A nanobody against a Rhodospirillales nucleotidyltransferase family protein

The target was a nucleotidyltransferase family protein from Rhodospirillales, possibly a single domain of it, and the binder was a 116-residue nanobody. Nothing here was made or assayed, so all structures and binding effects are computed predictions. Residues are numbered sequentially along each chain, without an antibody numbering scheme.

Target sequence: MSASEAGSWAALVLAGSRGGADPVAACRGVENKCLVTVGGVPMLARVVDALMASPRIGRVLVVLDQPAVMERIAELAPLVAEGRVRAIAAEPSPSLSVLAGLDALGSLPVLVTTADHALLSPAILEAFLAPAARSGADIAAGMTPSAAILSAFPESRRTFWRFRDERYSGANLFAVMTARGRNAVRFWRRVEQDRKRPWRIARQFGWRPLLAYLSGRLTLDQAMERISRVMDARAVAVSLPIAEAAIDVDKPEDLDLVERIVASGGRA

Starting nanobody: EVQLVESGGGQVETGGSLRLSCQASGSGFENYRLAWFRQRPGKEREFVATIRPITGITTYGSSVKGRFTISRDNAKSTVYLQMNSLKPEDTAVYYCYARRYGHFSWGQGTQVTVSS

The predicted pose of the binder on its target:
Amino acid sequence: MSASEAGSWAALVLAGSRGGADPVAACRGVENKCLVTVGGVPMLARVVDALMASPRIGRVLVVLDQPAVMERIAELAPLVAEGRVRAIAAEPSPSLSVLAGLDALGSLPVLVTTADHALLSPAILEAFLAPAARSGADIAAGMTPSAAILSAFPESRRTFWRFRDERYSGANLFAVMTARGRNAVRFWRRVEQDRKRPWRIARQFGWRPLLAYLSGRLTLDQAMERISRVMDARAVAVSLPIAEAAIDVDKPEDLDLVERIVASGGRA
Amino acid sequence: EVQLVESGGGQVETGGSLRLSCQASGSGFENYRLAWFRQRPGKEREFVATIRPITGITTYGSSVKGRFTISRDNAKSTVYLQMNSLKPEDTAVYYCYARRYGHFSWGQGTQVTVSS
Repeated sequence: MSASEAGSWAALVLAGSRGGADPVAACRGVENKCLVTVGGVPMLARVVDALMASPRIGRVLVVLDQPAVMERIAELAPLVAEGRVRAIAAEPSPSLSVLAGLDALGSLPVLVTTADHALLSPAILEAFLAPAARSGADIAAGMTPSAAILSAFPESRRTFWRFRDERYSGANLFAVMTARGRNAVRFWRRVEQDRKRPWRIARQFGWRPLLAYLSGRLTLDQAMERISRVMDARAVAVSLPIAEAAIDVDKPEDLDLVERIVASGGRA
Repeated sequence: EVQLVESGGGQVETGGSLRLSCQASGSGFENYRLAWFRQRPGKEREFVATIRPITGITTYGSSVKGRFTISRDNAKSTVYLQMNSLKPEDTAVYYCYARRYGHFSWGQGTQVTVSS
């Protein structure tokens, strides 16, 4: 990797909550999920550590309800002191937090991920960022095929996006690579605003792609092409055949799974 | 995973100097980010200094900048904290910390007491 490519990415980590009790935080007796430990390390610190281990990523911006909480994570203090990691306050919704974070970073490209991506690794990041950077797209999304997930976790009861060629789970990895890629975040904002009126969302895509999806005829590529037109931004999916890429920690059961994986040496 | 043992703590007068050492055992020391933290009486653990692997770039907490110096000797698997112009408020248990992706370790701590 050339010197001009090293450190050229920023990362944006969504660590905000929706208010109310978080069941993972509650089961561990902490006020914020980002303070929950996995393998003895707070989850936010694990995610940031993986990001900073990537040679592509030069700095990290964390979006938290209360930015002062990050000061209580001793493992992050050296990176904060170096100026590599900082925090800003979360907005009322995740899409608004992403827009605020992109504005605060002031440059592209930006990787967007979440604070509960406890098994994130430099290998997962490279598997995503390299194809994303080469794609020439405005935005990229990481998707893990069901075959990889079920091979590693055969009793998984995940709901998958079902396409003609394969089923996928999202990996909570997004790349915003151009100014036009911001249109995808604005589209996401509109989806959030209309979430109680799903017919308005479906109408934006048209009835023909919807019927193709429900009948099992829509490919992932066709879906991405349609989404790209609706968003007015070229979007690509990056296949991540790494089961750990699809794991986040939303429930106490997820925490148990992740702890077992870390204890077995599957992640460090 | 590395194991860390601090040494060099003790009692010293205000204005004095003290050098802390942290000996690491295990492989891969040269790839670790190393840091010193301290816990003053009745306070939470606070960051003191860090030194990057490879580049050797150092960063200090505001209360110690200009007085303390962190350094590393990869051949001896040792990180040092040179503490000069010590003040009574520097009295604390000092902890060595080592981290690289997937591996981290804390030392057990060494007591530093600065008398008036």

The site was largely helical. One stretch of the target presented Ala74, Ala77, Pro78 and Ala81 alongside the acidic Glu75 and Glu82. Another presented Asp49, Ala50 and Ala53, near loops bearing Val41 and Pro122. The nanobody met the first with framework residues Phe37 and Phe47 and parts of all three complementarity-determining regions (CDRs), and the second with CDR3. Each variant was built on, and compared with, the best design so far, called the incumbent.

The first variant swapped the binder's Ala35 to Tyr in CDR1 and Tyr97 to Phe in CDR3, and was predicted to be damaging. Ala35 had only grazed the target's Pro78, while Tyr97 had rested against Glu75. The variant could not be placed reliably on the target. Crowding at position 35 or loss of the hydroxyl at 97 could have been responsible, and neither swap was kept.

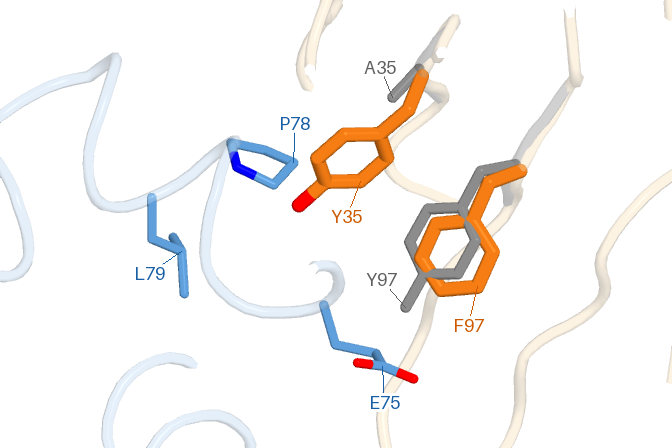
Ala35 to Tyr and Tyr97 to Phe are laid onto the earlier pose near the target's Glu75, Pro78 and Leu79, with old side chains gray, new ones orange and target residues blue. In every panel, a dashed line is a polar contact in that particular model; the text follows the consensus of the predictions, so the two can differ.

Swapping Ile54 to Gly and Thr58 to Pro, both in CDR2, was predicted to be advantageous. Neither position touched the target consistently before or after, and the binder's Phe104 lost its contact with the target's Gly40, so the contacts did not explain the gain. Glycine frees a backbone and proline restricts it, which may have altered the loop's preferred shape. The pair entered the incumbent.

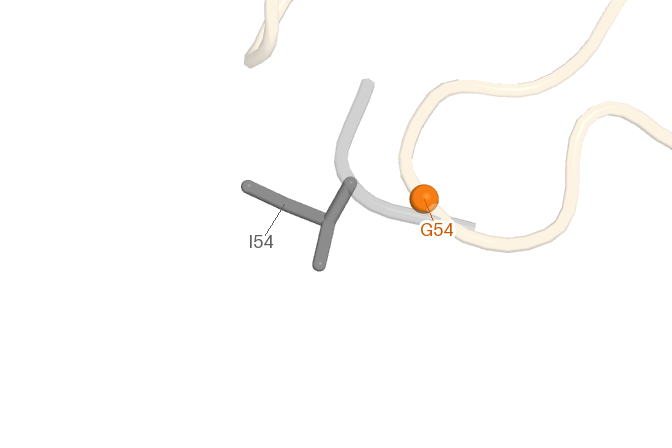
Ile54 to Gly is shown, with no target residue near enough to draw.

Ala35 to Gly with Tyr101 to Arg was predicted to be severely harmful. The binder's Tyr101, in CDR3, had lain across the target's Asp49, Ala50, Ala53 and Pro122, a mostly nonpolar patch well suited to a flat ring. No credible complex emerged for the variant. Arginine may have covered that patch poorly, although the loss of Ala35's light touch on Pro78 could also have mattered.

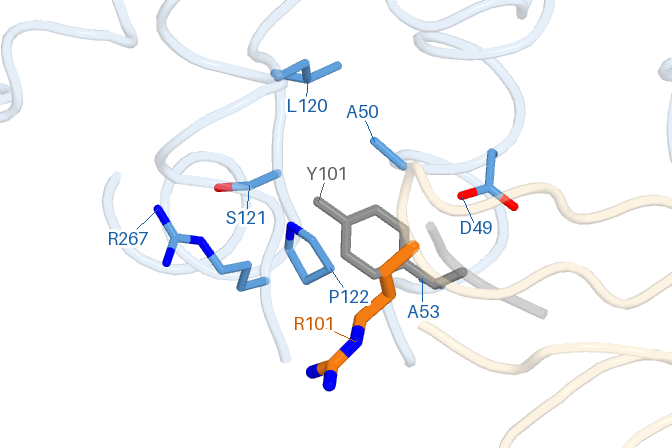
Tyr101 to Arg is shown with the target's Asp49, Ala50, Ala53 and Pro122.

On its own, Arg52 to Lys in CDR2 was predicted to be harmless, with no clear gain. Like the arginine, the lysine lay against the target's Glu82 and kept a positive charge near the target's Arg84. The same balance of attraction and repulsion presumably persisted, and the incumbent retained arginine.

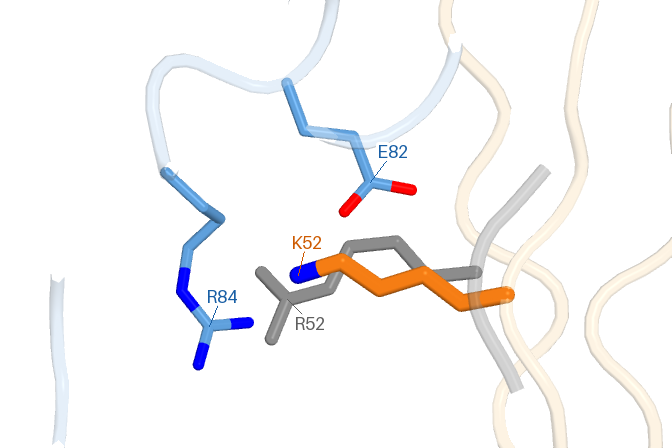
Arg52 to Lys is shown beside the target's Glu82 and Arg84.

A variant combining Thr59 to Ala in CDR2 with Tyr101 to Gln was predicted to be highly damaging. Thr59 had leaned on the target's Ala81 and Glu82, and Tyr101 on the patch around Ala50. The new binding geometry was too uncertain to read. Both swaps reduced side-chain bulk, so contact may have been lost in two parts of the site at once.

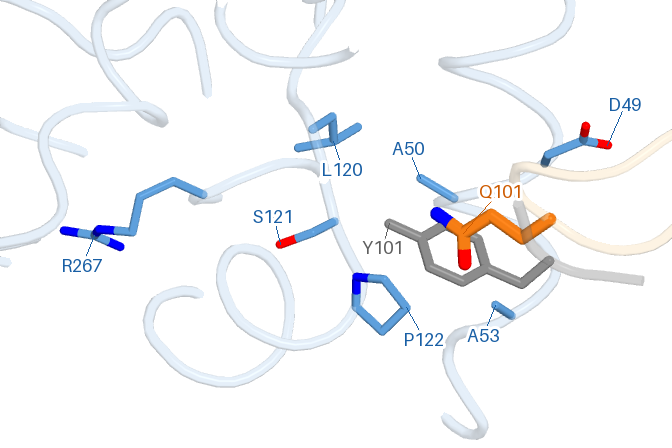
Tyr101 to Gln is shown among the target's Asp49, Ala50, Ala53 and Pro122.

For Arg100 to Tyr together with Phe104 to Tyr, both in CDR3, the predicted effect was very harmful. Arg100 had merely brushed the target's Asp49, and Phe104 had sat against Val41. The variant found no dependable position. It had removed a positive charge near an acidic surface and added a hydroxyl to a ring facing a nonpolar residue, either of which might have been costly.

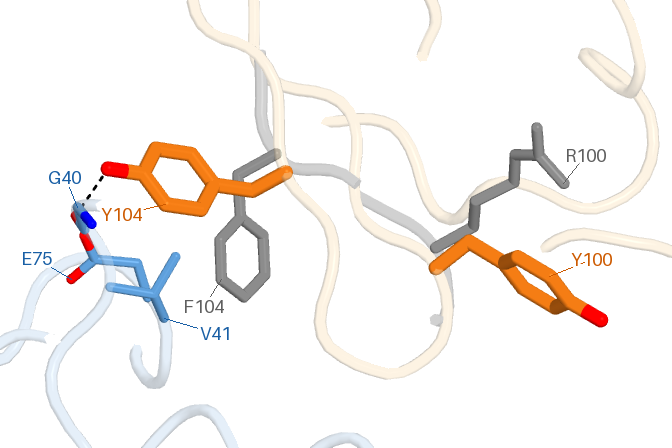
Phe104 to Tyr and Arg100 to Tyr are shown with the target's Gly40, Val41 and Glu75.

Tyr97 to Arg and Arg99 to Pro were jointly predicted to be severely damaging. In this incumbent Tyr97 touched the target's Glu75 only lightly, whereas Arg99 formed a salt bridge with Asp49 and a hydrogen bond to the backbone of Glu75. No reliable pose remained. Proline could not span that distance and might have bent CDR3, but its effect was inseparable from losing the ring at 97.

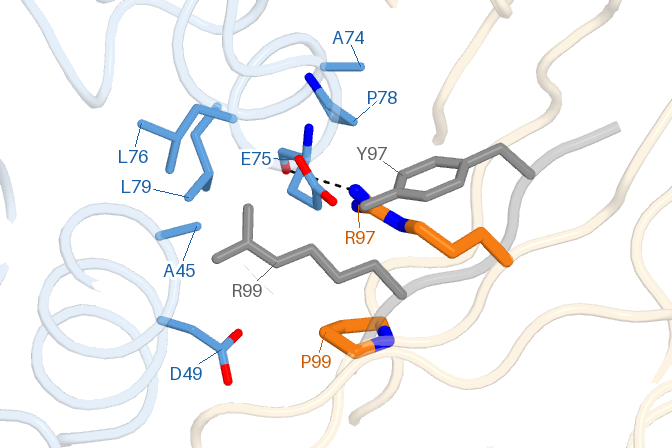
Arg99 to Pro and Tyr97 to Arg are shown near the target's Asp49, Glu75, Pro78 and Leu79.

The pairing of Tyr101 to Asp with Gly102 to Glu was predicted to be strongly harmful. Next to the tyrosine, the backbone of the binder's Gly102 had hydrogen-bonded to the target's Asp49. The variant's placement was unresolved. Bringing two carboxylates toward Asp49 plausibly added repulsion to the loss of aromatic packing.

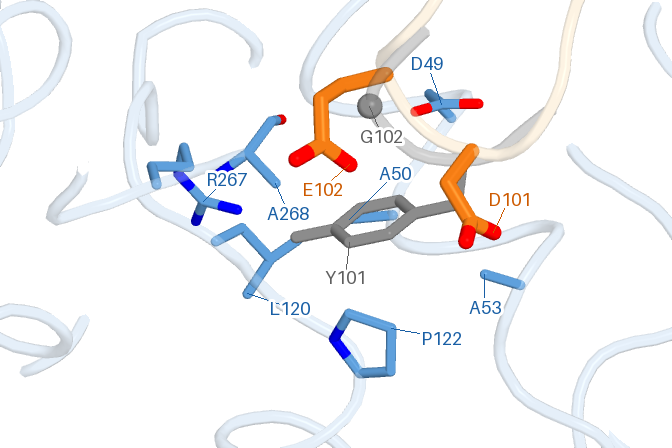
Tyr101 to Asp and Gly102 to Glu are laid onto the earlier pose by the target's Asp49, Ala50, Ala53 and Pro122.

Another variant took Tyr101 to Gly and Gly102 to Asn, and was predicted to be very damaging. It too lacked a trustworthy pose, although it added no charge. This suggested that removing the ring from the target's Ala50 patch, disturbing the backbone beside Asp49, or both, was enough to unsettle the interface.

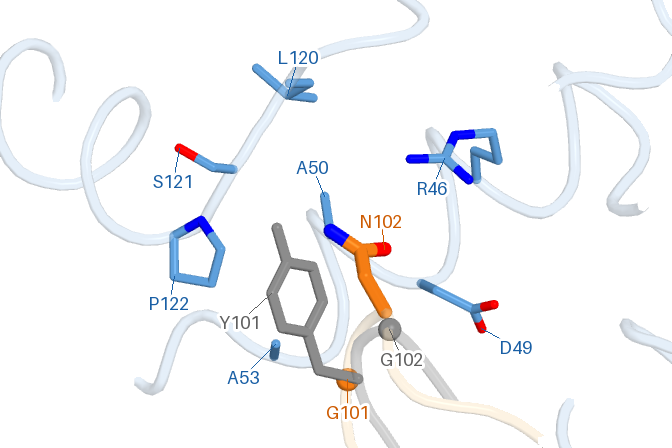
Tyr101 to Gly and Gly102 to Asn are shown with the target's Asp49, Ala50, Ala53 and Pro122.

Gly102 to Ser, made alone, was predicted to be harmful. The glycine's backbone hydrogen bond to the target's Asp49 gave way to a marginal contact. Even a small side chain apparently hindered the close approach or backbone shape that glycine allowed, so glycine stayed.

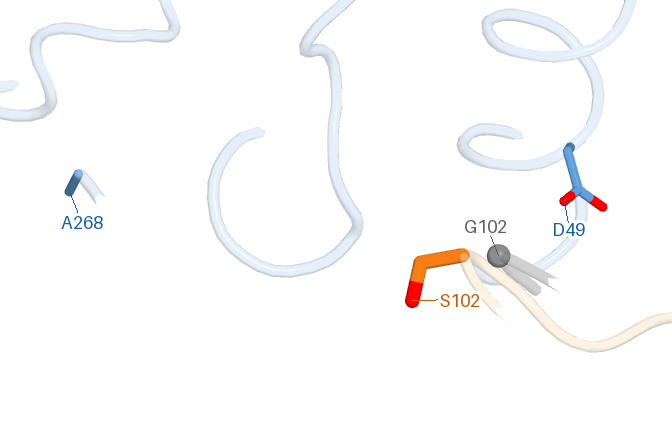
Gly102 to Ser is shown with the target's Asp49 and Ala268.

The single swap of Arg99 to Lys was predicted to be highly advantageous. Lysine kept the packing and salt bridge with the target's Asp49 but dropped the hydrogen bond to Glu75. Elsewhere, the binder's Arg52 gained a salt bridge with Glu82, and Phe104 came against Asp49. A slimmer side chain may have let the surfaces settle together more closely. This variant became the incumbent.

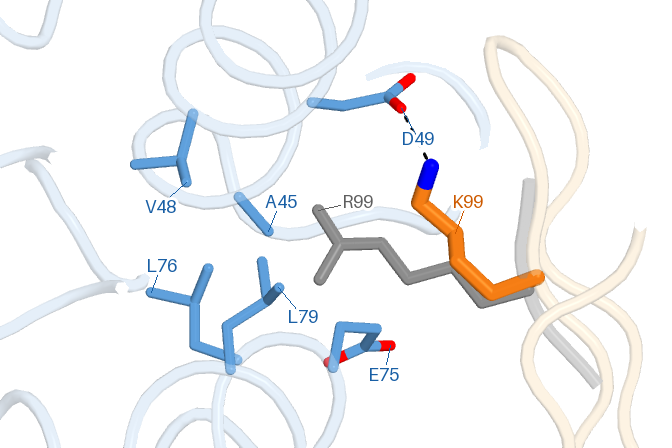
Arg99 to Lys is shown amid the target's Ala45, Asp49, Glu75 and Leu79.

Arg52 to Lys combined with Lys99 to Met was predicted to be helpful, and both swaps were carried forward. Each gave up a salt bridge, with the target's Glu82 and Asp49 respectively, while staying in contact with that residue. Methionine also reached Leu79, and the binder's Arg33 in CDR1 now packed against Pro78, Leu79 and Glu82. Better nonpolar packing may have outweighed the lost ion pairs. The earlier neutral result at 52 pointed toward methionine as the cause, but it came from a different incumbent and did not settle the matter.

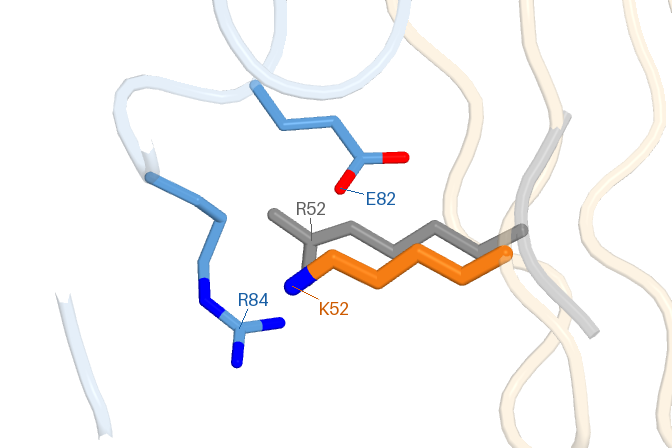
Arg52 to Lys is shown next to the target's Glu82 and Arg84.

Changing Arg33 to Lys and Tyr97 to Gln was predicted to be severely harmful. Arg33 had supplied a salt bridge to the target's Glu82 as well as packing. Tyr97 had by then settled against Glu75 and Pro78, with a hydrogen bond to the Glu75 backbone. The variant could not be positioned with confidence, perhaps because both flat groups around Pro78 were gone.

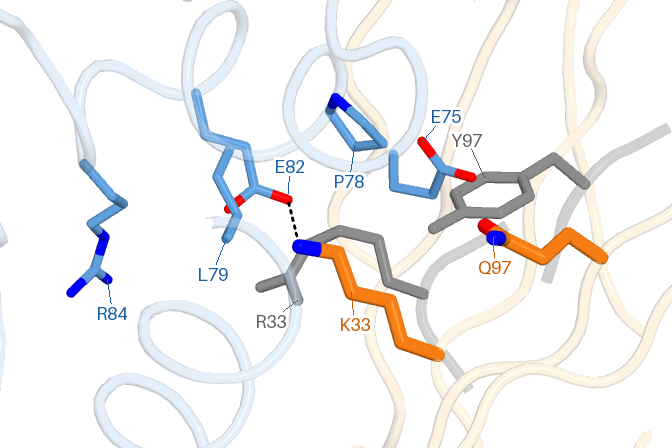
Arg33 to Lys and Tyr97 to Gln are shown with the target's Glu75, Pro78, Leu79 and Glu82.

By itself, Tyr97 to His was predicted to be highly damaging. Histidine only skimmed the target's Glu75, losing both the hydrogen bond and the contact with Pro78. The binder's Arg33 also came off Pro78, and Phe104 off Glu75. The position seemed to need tyrosine's reach and hydroxyl, consistent with every other variant tried there.

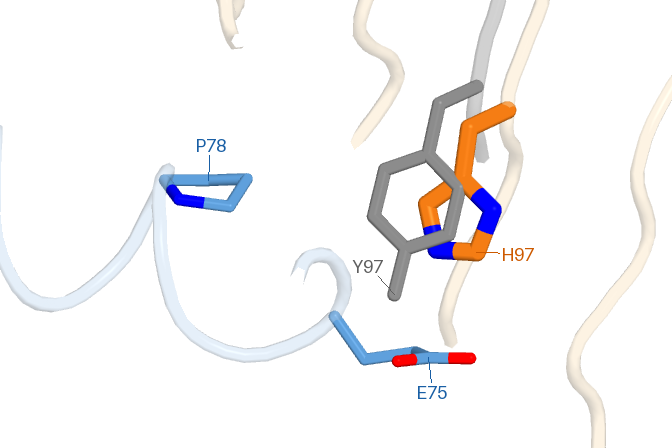
Tyr97 to His is shown by the target's Glu75 and Pro78.

The best design overall carried Arg52 to Lys, Ile54 to Gly, Thr58 to Pro and Arg99 to Met. Its interface was modelled with confidence, and it was predicted to be a large improvement on the starting nanobody.

Final nanobody: EVQLVESGGGQVETGGSLRLSCQASGSGFENYRLAWFRQRPGKEREFVATIKPGTGIPTYGSSVKGRFTISRDNAKSTVYLQMNSLKPEDTAVYYCYAMRYGHFSWGQGTQVTVSS

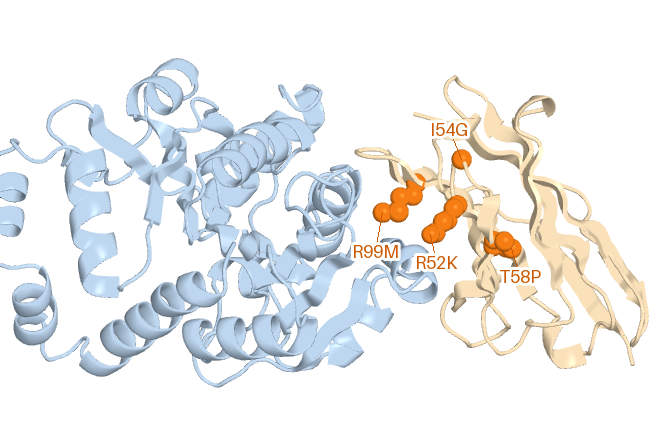
The whole final complex is shown with the target pale blue, the binder pale orange and the side chains that differ from the start as orange spheres.

The predictions favored a binder that covered this target's small nonpolar residues with rings. The binder's Phe37, Phe47 and Trp106, never varied, lay over the target's Ala74 to Ala81 stretch. Tyr97 held Glu75 and Pro78, Phe104 met Val41, and Tyr101 covered Ala50, Ala53 and Pro122, though Tyr101 was only ever replaced alongside another swap. Arg33, Thr50, Lys52 and Thr59 surrounded the target's Glu82, with Arg33 providing the salt bridge.

Near the target's Asp49, the predictions favored glycine at binder position 102 and a slender, flexible side chain at 99, where a positive charge appeared dispensable. They weighed against shortening Tyr97, adding a side chain at 102 and, less certainly, removing the ring at 101 or placing acidic residues beside Asp49.